# Side-chain swaps in a minibinder for a deaminase-reductase domain

A phenylalanine sits at the end of a target helix, flanked by glycines, with hydrophobic side chains and acidic loops making up much of the surrounding site. It belongs to a bacterial bifunctional deaminase-reductase C-terminal domain-containing protein from Bacteroidota.

Target sequence: MSRTVTLYIAMSLDGYIATEDDNLDFLSQVERPGEDYGHSDFLKNIDTVIWGRRTFDIVLGFGKGVPYADKAVYVISKSRTGTEAHARYHADVVALIRQLKQQPGKGIYCDGGGQIVLELLRHRLIDRIIVSVIPQLLGSGIRLFREGAPEQEIAFKQSITYPTGLVQLWYDVKHA

The starting binder had 78 residues in three helices: SIAADALAQFRREFRRRAKKIIREARRMGGDEALKARLKEEQRELWSGFRLFRPFYLFAGESTDEFYRLNREIVSLLA

Co-folded model of the target and the binder:
């Protein structure tokens, strides 16, 4: 059974996930109590989450456990081994994802910024892209899609519009 | 529940750290090394919020405090 690697993320209409100083204020305009834009439903089909070490250390600094206690959590680190706070260390994200894709299981969620996305695209390891487009032009900032990946065709799957002006787009990445 | 406790603990720690940054930024003067350190602390604090944000949204809890504190920090460190 082929496991799907999914990028699930929000961006401005002009392709930024944050300002240069990591500000996310543009997301606040689409916030409504009880509306998570399908995030909890998306997670129902995910059994594995992959994090960078810096991200993991930030989570540990805020107290108990990781938020994905019901899932396998891998933390990418070249220097650490073993298990810590439910998460398992692994040295090579490309090797890990290739190994996971050859095992039975549910989807794999890579929670990364533009650099992680670029690395995965370079190795053709993103299978599905779910992007929530926020109705704002940021004009500058941190790009979701950076230069350096090969050209890859995508196939439209669906779009979902919300009263807030958020549009969620689903694409499958074509692998030759 | 355990999830509600985790969200409450994160909010308390975020608030504590954000207020510390604000106090130091108001007293930093022209200390560029301190300004750089406070900017890095703000980035780490905000990266933590990014990871918890979806859970606040799912629970229907307000995120306004996080954005308000962060805007104040960014303004002081401009």
């Amino acid at each position: 059974m082929s496991r799907t690697v999914t990028l699930y993320i929000a961006m401005s209409l002009d392709g930024y996930i944050a300002t240069e100083d990591d500000n996310l204020d543009f997301l606040s305009q689409v916030e409504r109590p009880g509306e998570d834009y399908g995030h909890s439903d998306f997670l129902k089909n995910i059994d594995t989450v992959i994090w960078g070490r810096r991200t993991f250390d930030i989570v540990l600094g805020f107290g108990k456990g990781v938020p994905y206690a019901d899932k396998a959590v891998y933390v990418i680190s070249k220097s650490r081994t073993g298990t810590e706070a439910h998460a398992r260390y692994h040295a090579d994200v490309v090797a890990l994802i290739r190994q996971l894709k050859q095992q039975p299981g549910k989807g794999i969620y890579c929670d990364g910024g533009g650099q992680i996305v670029l690395e995965l695209l370079r190795h053709r390891l993103i299978d599905r892209i779910i992007v929530s487009v926020i109705p704002q032009l940021l004009g500058s900032g941190i790009r979701l899609f950076r230069e350096g990946a090969p050209e890859q065709e995508i196939a439209f799957k669906q779009s979902i519009t919300y009263p807030t002006g958020l549009v969620q787009l689903w694409y499958d990445v074509k692998h030759a | 529940s355990i999830a509600a406790d985790a969200l409450a603990q994160f909010r308390r720690e975020f608030r504590r750290r954000a207020k510390k940054i604000i106090r130091e930024a108001r007293r930093m003067g022209g200390d560029e090394a301190l300004k750089a350190r406070l900017k890095e602390e703000q980035r780490e604090l905000w990266s933590g919020f990014r990871l918890f944000r979806p859970f606040y949204l799912f629970a229907g809890e307000s995120t306004d405090e996080f954005y308000r504190l962060n805007r104040e920090i960014v303004s002081l460190l401009a």

All structures and binding effects here came from prediction rather than measurement. Each candidate made one swap in the incumbent, the best design so far, and was compared with it.

## 1. L57G

The predicted effect of L57G was unfavorable for binding. In binder helix 2, L57 had only grazed target E31 and G34, and the variant could not be placed confidently. Such light contacts explain little, though glycine may have loosened the helix.

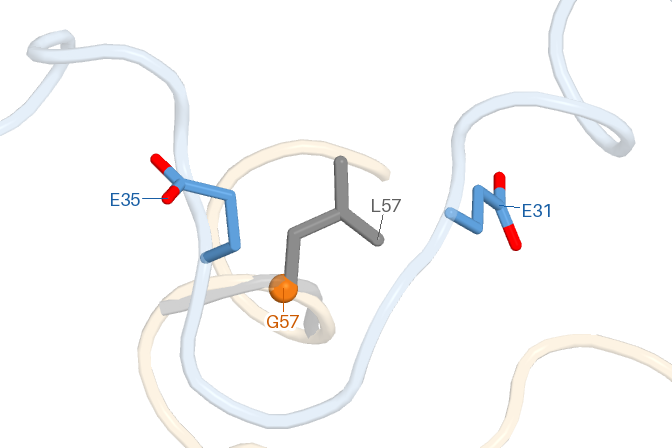
L57G laid onto the earlier pose, with the old side chain gray, the new residue orange, and target E31 and E35 blue. Only one of the repeated predictions is pictured each time, with dashes for its possible hydrogen bonds; the text counts only contacts that most of the models share.

## 2. R17F

In the R17F variant, predicted recognition of the target was poorer. From helix 1, R17 had hydrogen-bonded to the backbone of target G61 and leaned on F62. No reliable pose emerged, perhaps because a phenylalanine side chain cannot donate that bond.

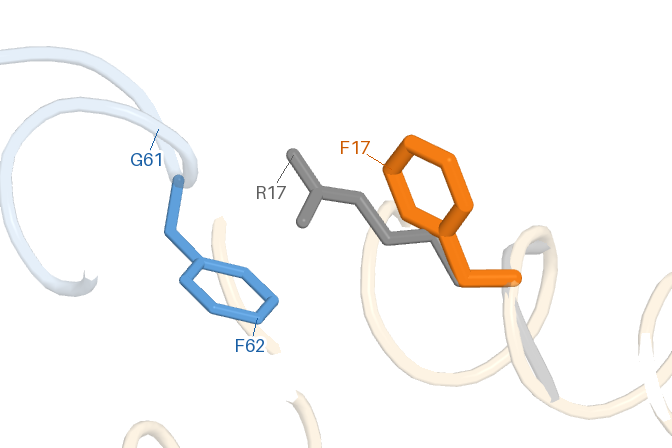
R17F overlaid on the earlier pose, beside target G61 and F62.

## 3. F10V

Applied to the incumbent, F10V disfavored modelled binding. F10, in helix 1, had rested against target F62, and the variant's placement was uncertain. Valine was probably too short to replace the ring.

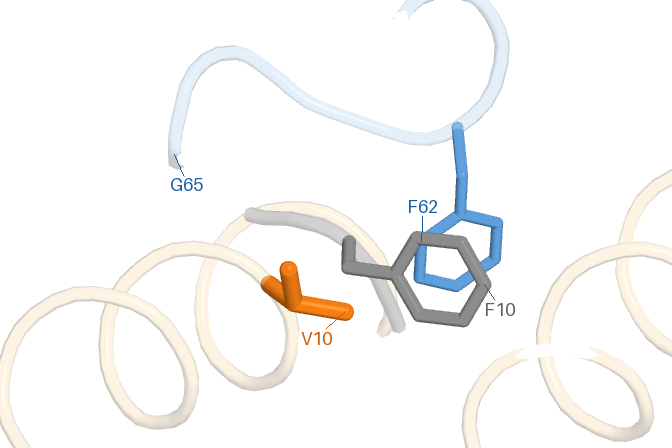
F10V with target F62 and G65.

## 4. F58A

The computed interaction between the target and the F58A variant benefited, making it the incumbent. The helix 2 phenylalanine had touched target S40, whereas alanine met D36. Binder L57 gained a backbone hydrogen bond with target G34, and binder E40 and R71 formed salt bridges with target R54 and D25, respectively. Removing a rigid ring may have let the binder settle.

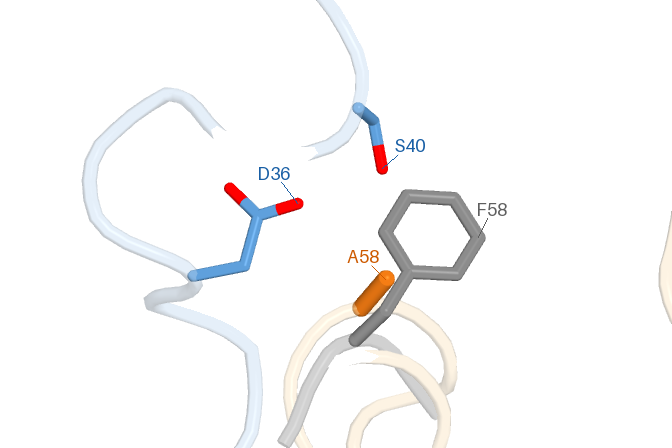
F58A with target D36 and S40.

## 5. L51V

L51V had a favorable predicted effect and was carried forward. This helix 2 position traded contact with target T55 for the more hydrophobic W51 and V59. Binder W46 also reached target N23, and binder F52 reached V59. The compact valine seemingly fitted this patch better.

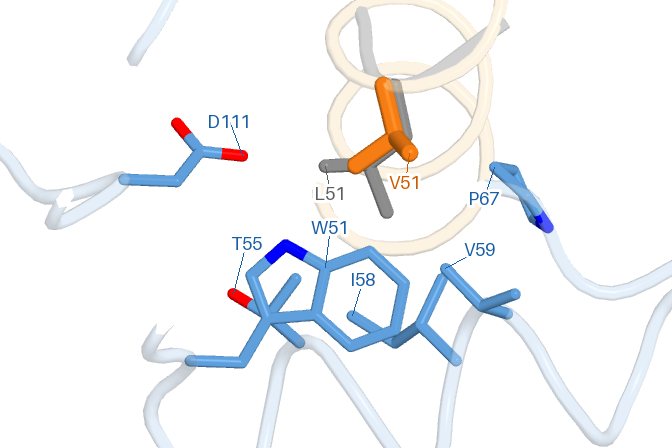
L51V among target W51, T55, I58, V59, P67 and D111.

## 6. S1I

With S1I, modelled recognition was poorer. The binder's first residue had made a backbone hydrogen bond with target Y68 and another bond to D70, while isoleucine found no lasting partner. The pose shifted, giving binder R43 a salt bridge to target D25 but breaking the one from binder E40 to target R54. Serine may have helped pin the terminus.

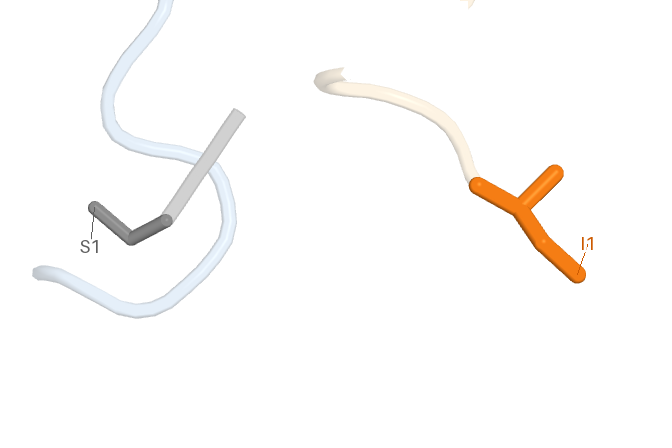
S1I with the old binder laid onto the new pose and no target residue close enough to draw.

## 7. F10G

F10G strongly disfavored predicted binding. Glycine hardly reached target F62, and although binder F52 picked up contact with that ring, binder R17 lost its hold on both G61 and F62. Together with F10V, this suggested that the large side chain supported the surrounding contacts.

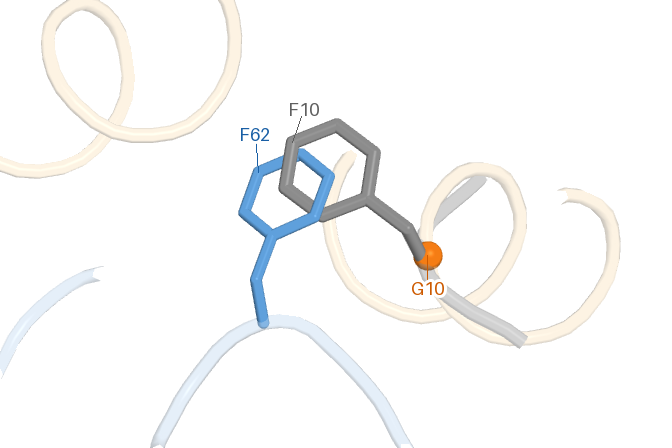
F10G beside target F62.

## 8. R53F

The modelled interaction suffered badly with R53F. Phenylalanine kept this helix 2 position against target L27 but lost arginine's salt bridge to E31. Binder D64 also ended up near that glutamate, so an attraction may have given way to a repulsion.

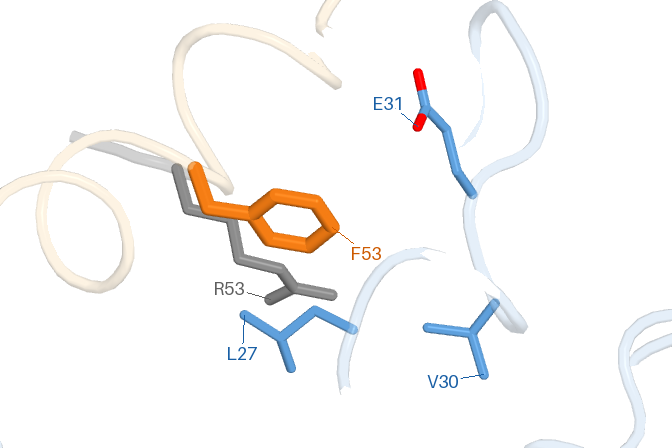
R53F with target L27, V30 and E31.

## 9. F52T

The computed effect of F52T was highly unfavorable. The helix 2 ring had lain against target V59 and P67, while threonine made no consistent contact. Binder A6 and Q9 also left target G65 and G63. A small polar residue probably could not cover this nonpolar surface.

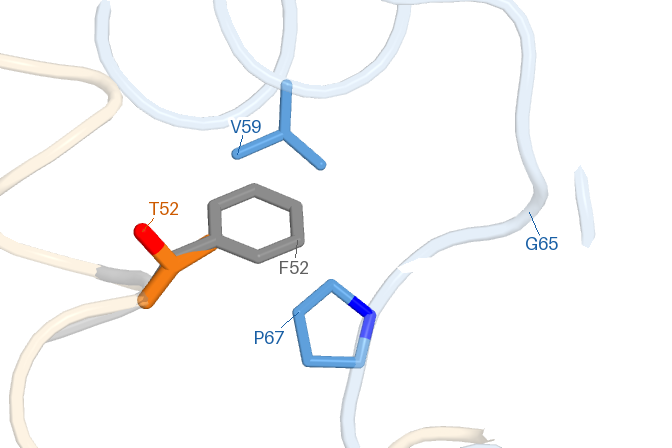
F52T with target V59, G65 and P67.

## 10. T63V

In the T63V variant, predicted recognition was poorer. T63, in helix 3, had hydrogen-bonded to target E31, which valine merely touched. Since the two side chains are similar in shape, the missing hydroxyl was the likely cause.

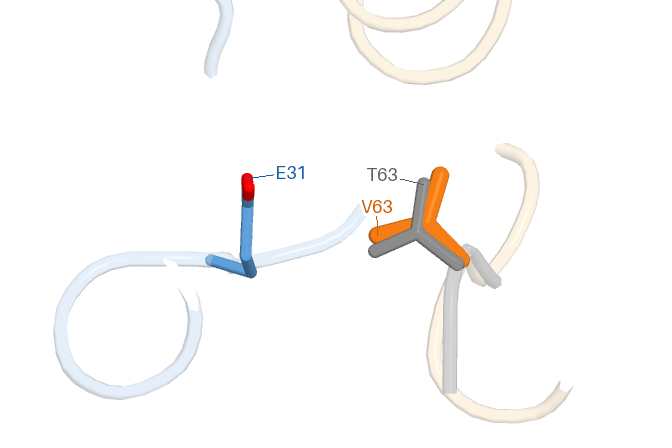
T63V beside target E31.

## 11. A58L

Applied to the incumbent, A58L sharply disfavored computed binding. Leucine met target S40 instead of D36, as phenylalanine had, and binder E44 lost contact with target I58. A bulky, branched side chain may have been awkward to seat here.

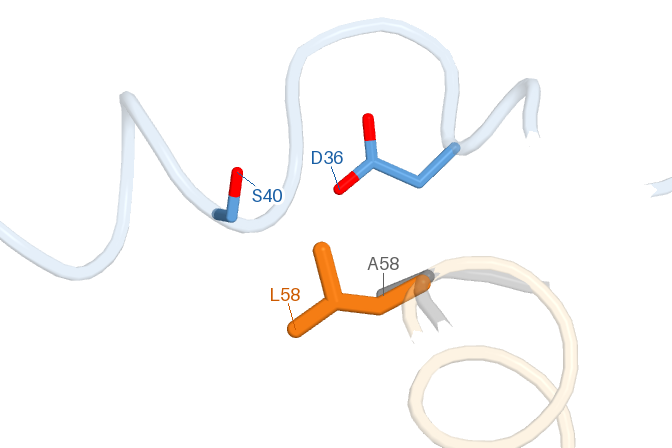
A58L with target D36 and S40.

## 12. Q9E

The predicted interaction was essentially unaffected by Q9E, so the incumbent stayed. This helix 1 position still touched target G63, and glutamate hydrogen-bonded to the backbone of K64 and G65. The cost of pulling a charge away from water may have offset those bonds.

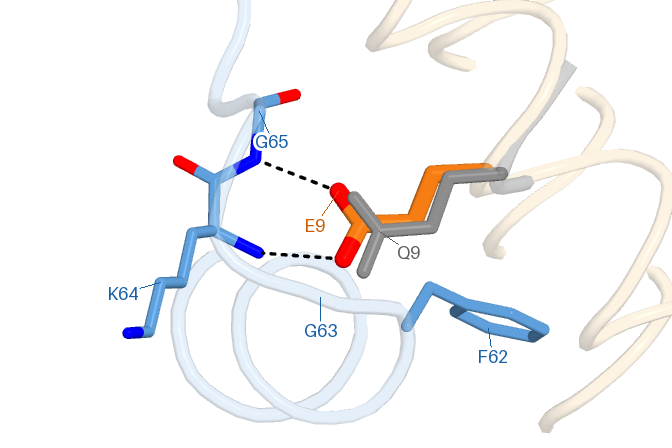
Q9E with target F62, G63, K64 and G65.

## 13. G48M

G48M was very unfavorable for modelled binding. The helix 2 glycine had just brushed target I58 and F62. Methionine pressed against I58, but binder R17 lost its bond to target G61, and binder A6 lost target G65. The added bulk plausibly disturbed the seating of helix 1.

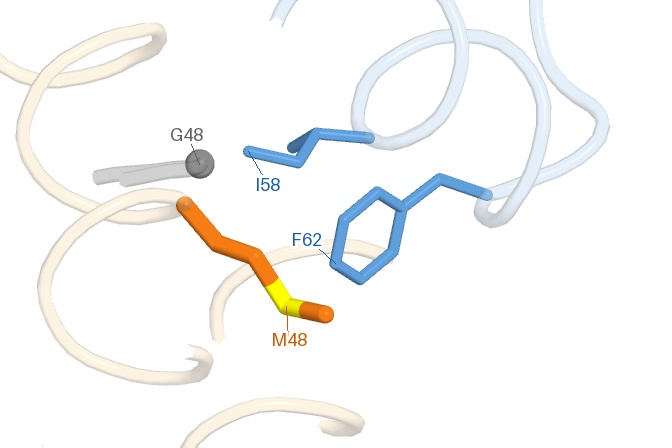
G48M with target I58 and F62.

## 14. S47I

In the S47I variant, predicted recognition was far better, and it became the incumbent. Serine, in helix 2, had only skimmed target I58, whereas isoleucine nestled against both I58 and D22. Binder F14 gained contact with target F62, while binder R43 reached target D21 and hydrogen-bonded to the E20 backbone. Isoleucine probably filled space that serine had left empty.

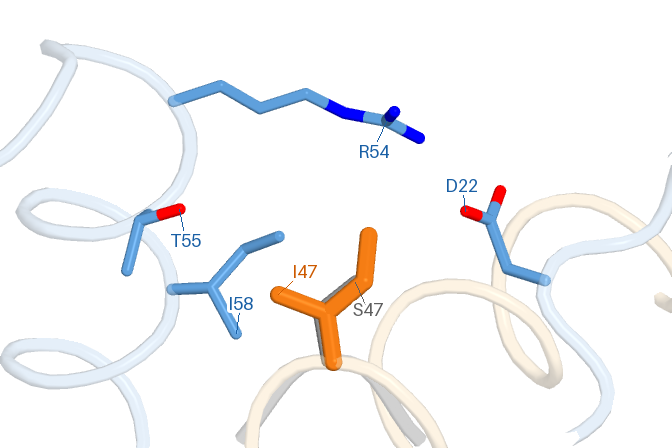
S47I among target D22, R54, T55 and I58.

## 15. V74Y

V74Y was neutral for computed binding and was not kept. Both side chains, on helix 3, made only glancing contact with target N23. Binder R43 came near the similarly charged target R54 without an evident net penalty.

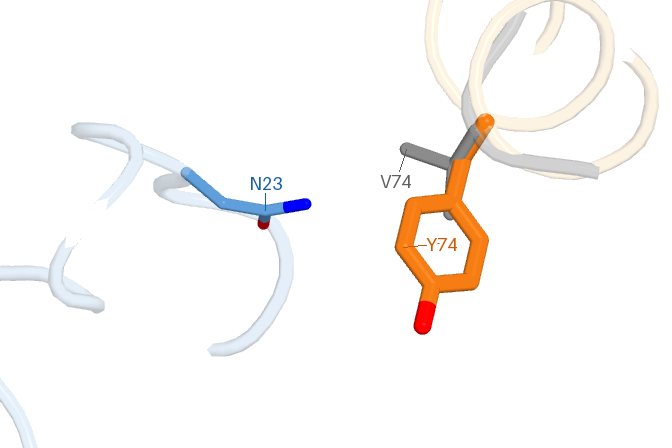
V74Y beside target N23.

## 16. R12E

The modelled interaction was about the same with R12E, leaving the incumbent in place. Neither residue at this helix 1 position held a target contact, which likely explains why reversing the charge was tolerated, even though binder Q9 slipped off target G63.

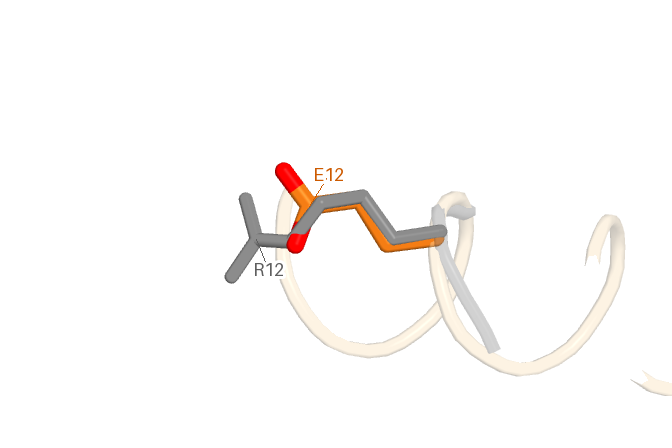
R12E, with no target residue near enough to draw.

## 17. A58M

The predicted effect of A58M was neutral, and alanine stayed. Methionine kept target D36 and added H39, S40 and L43, but binder F55 lost its own contacts with H39 and L43. The flexible chain apparently fitted where leucine had not, though partly by taking over a neighbor's surface.

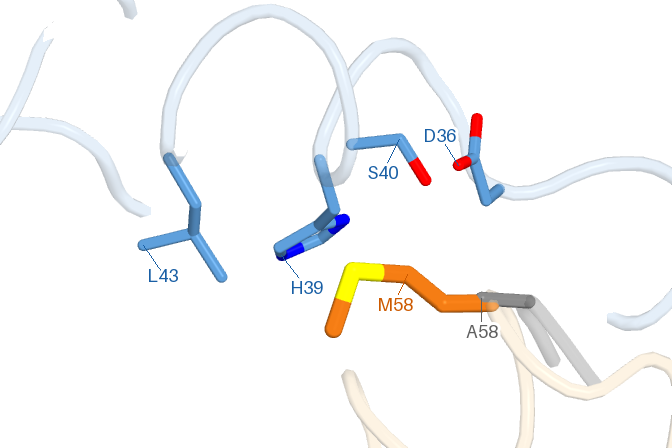
A58M with target D36, H39, S40 and L43.

## 18. A58G

In the A58G variant, computed recognition was intact but no better, so the incumbent remained. Glycine scarcely touched target D36, suggesting that alanine's contact there mattered less than avoiding an ill-fitting side chain.

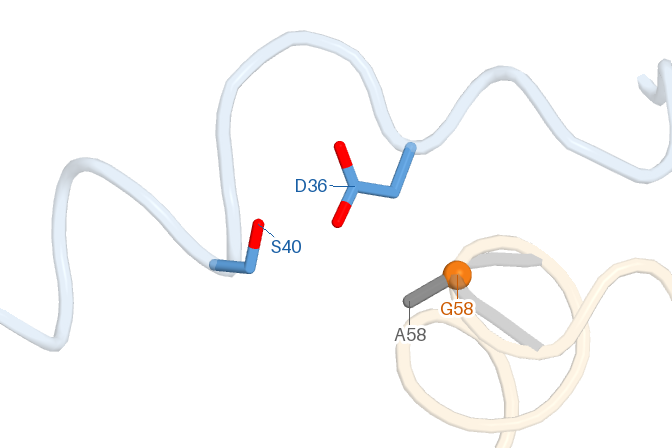
A58G with target D36 and S40.

## What this target wants

The best design, F58A/L51V/S47I, had a confidently modelled interface and was predicted to bind far better than the start.

Final sequence: SIAADALAQFRREFRRRAKKIIREARRMGGDEALKARLKEEQRELWIGFRVFRPFYLAAGESTDEFYRLNREIVSLLA

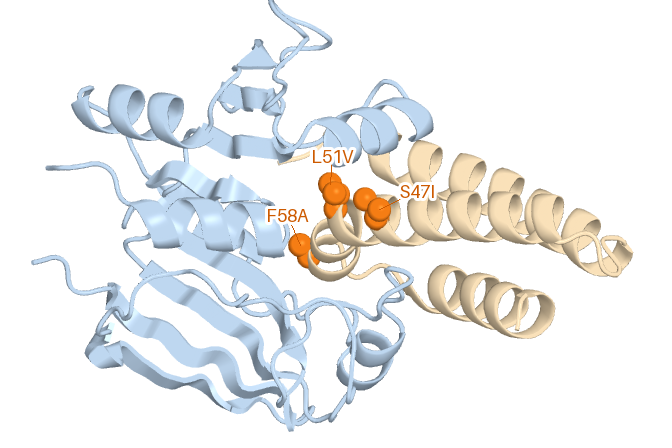
The final complex, with the target pale blue, the binder pale orange and the F58A/L51V/S47I side chains as orange spheres.

The predictions favored surrounding target F62, with an aromatic ring at binder position 10 and an arginine at 17 bonding to the neighboring backbone. Along helix 2, they favored well-fitted hydrophobic residues: I47 against target I58, V51 against target W51 and V59, and F52 across target V59 and P67.

Polar partners mattered too. Target E31 was best served by the positive charge of binder R53 and the hydroxyl of T63, and serine was preferred to isoleucine at the binder's first position, beside target Y68 and D70.

The models argued against making those polar residues hydrophobic, shrinking binder F10, F52 or L57, or crowding G48 with methionine. At binder position 58 they accepted small or flexible residues and disfavored leucine and phenylalanine.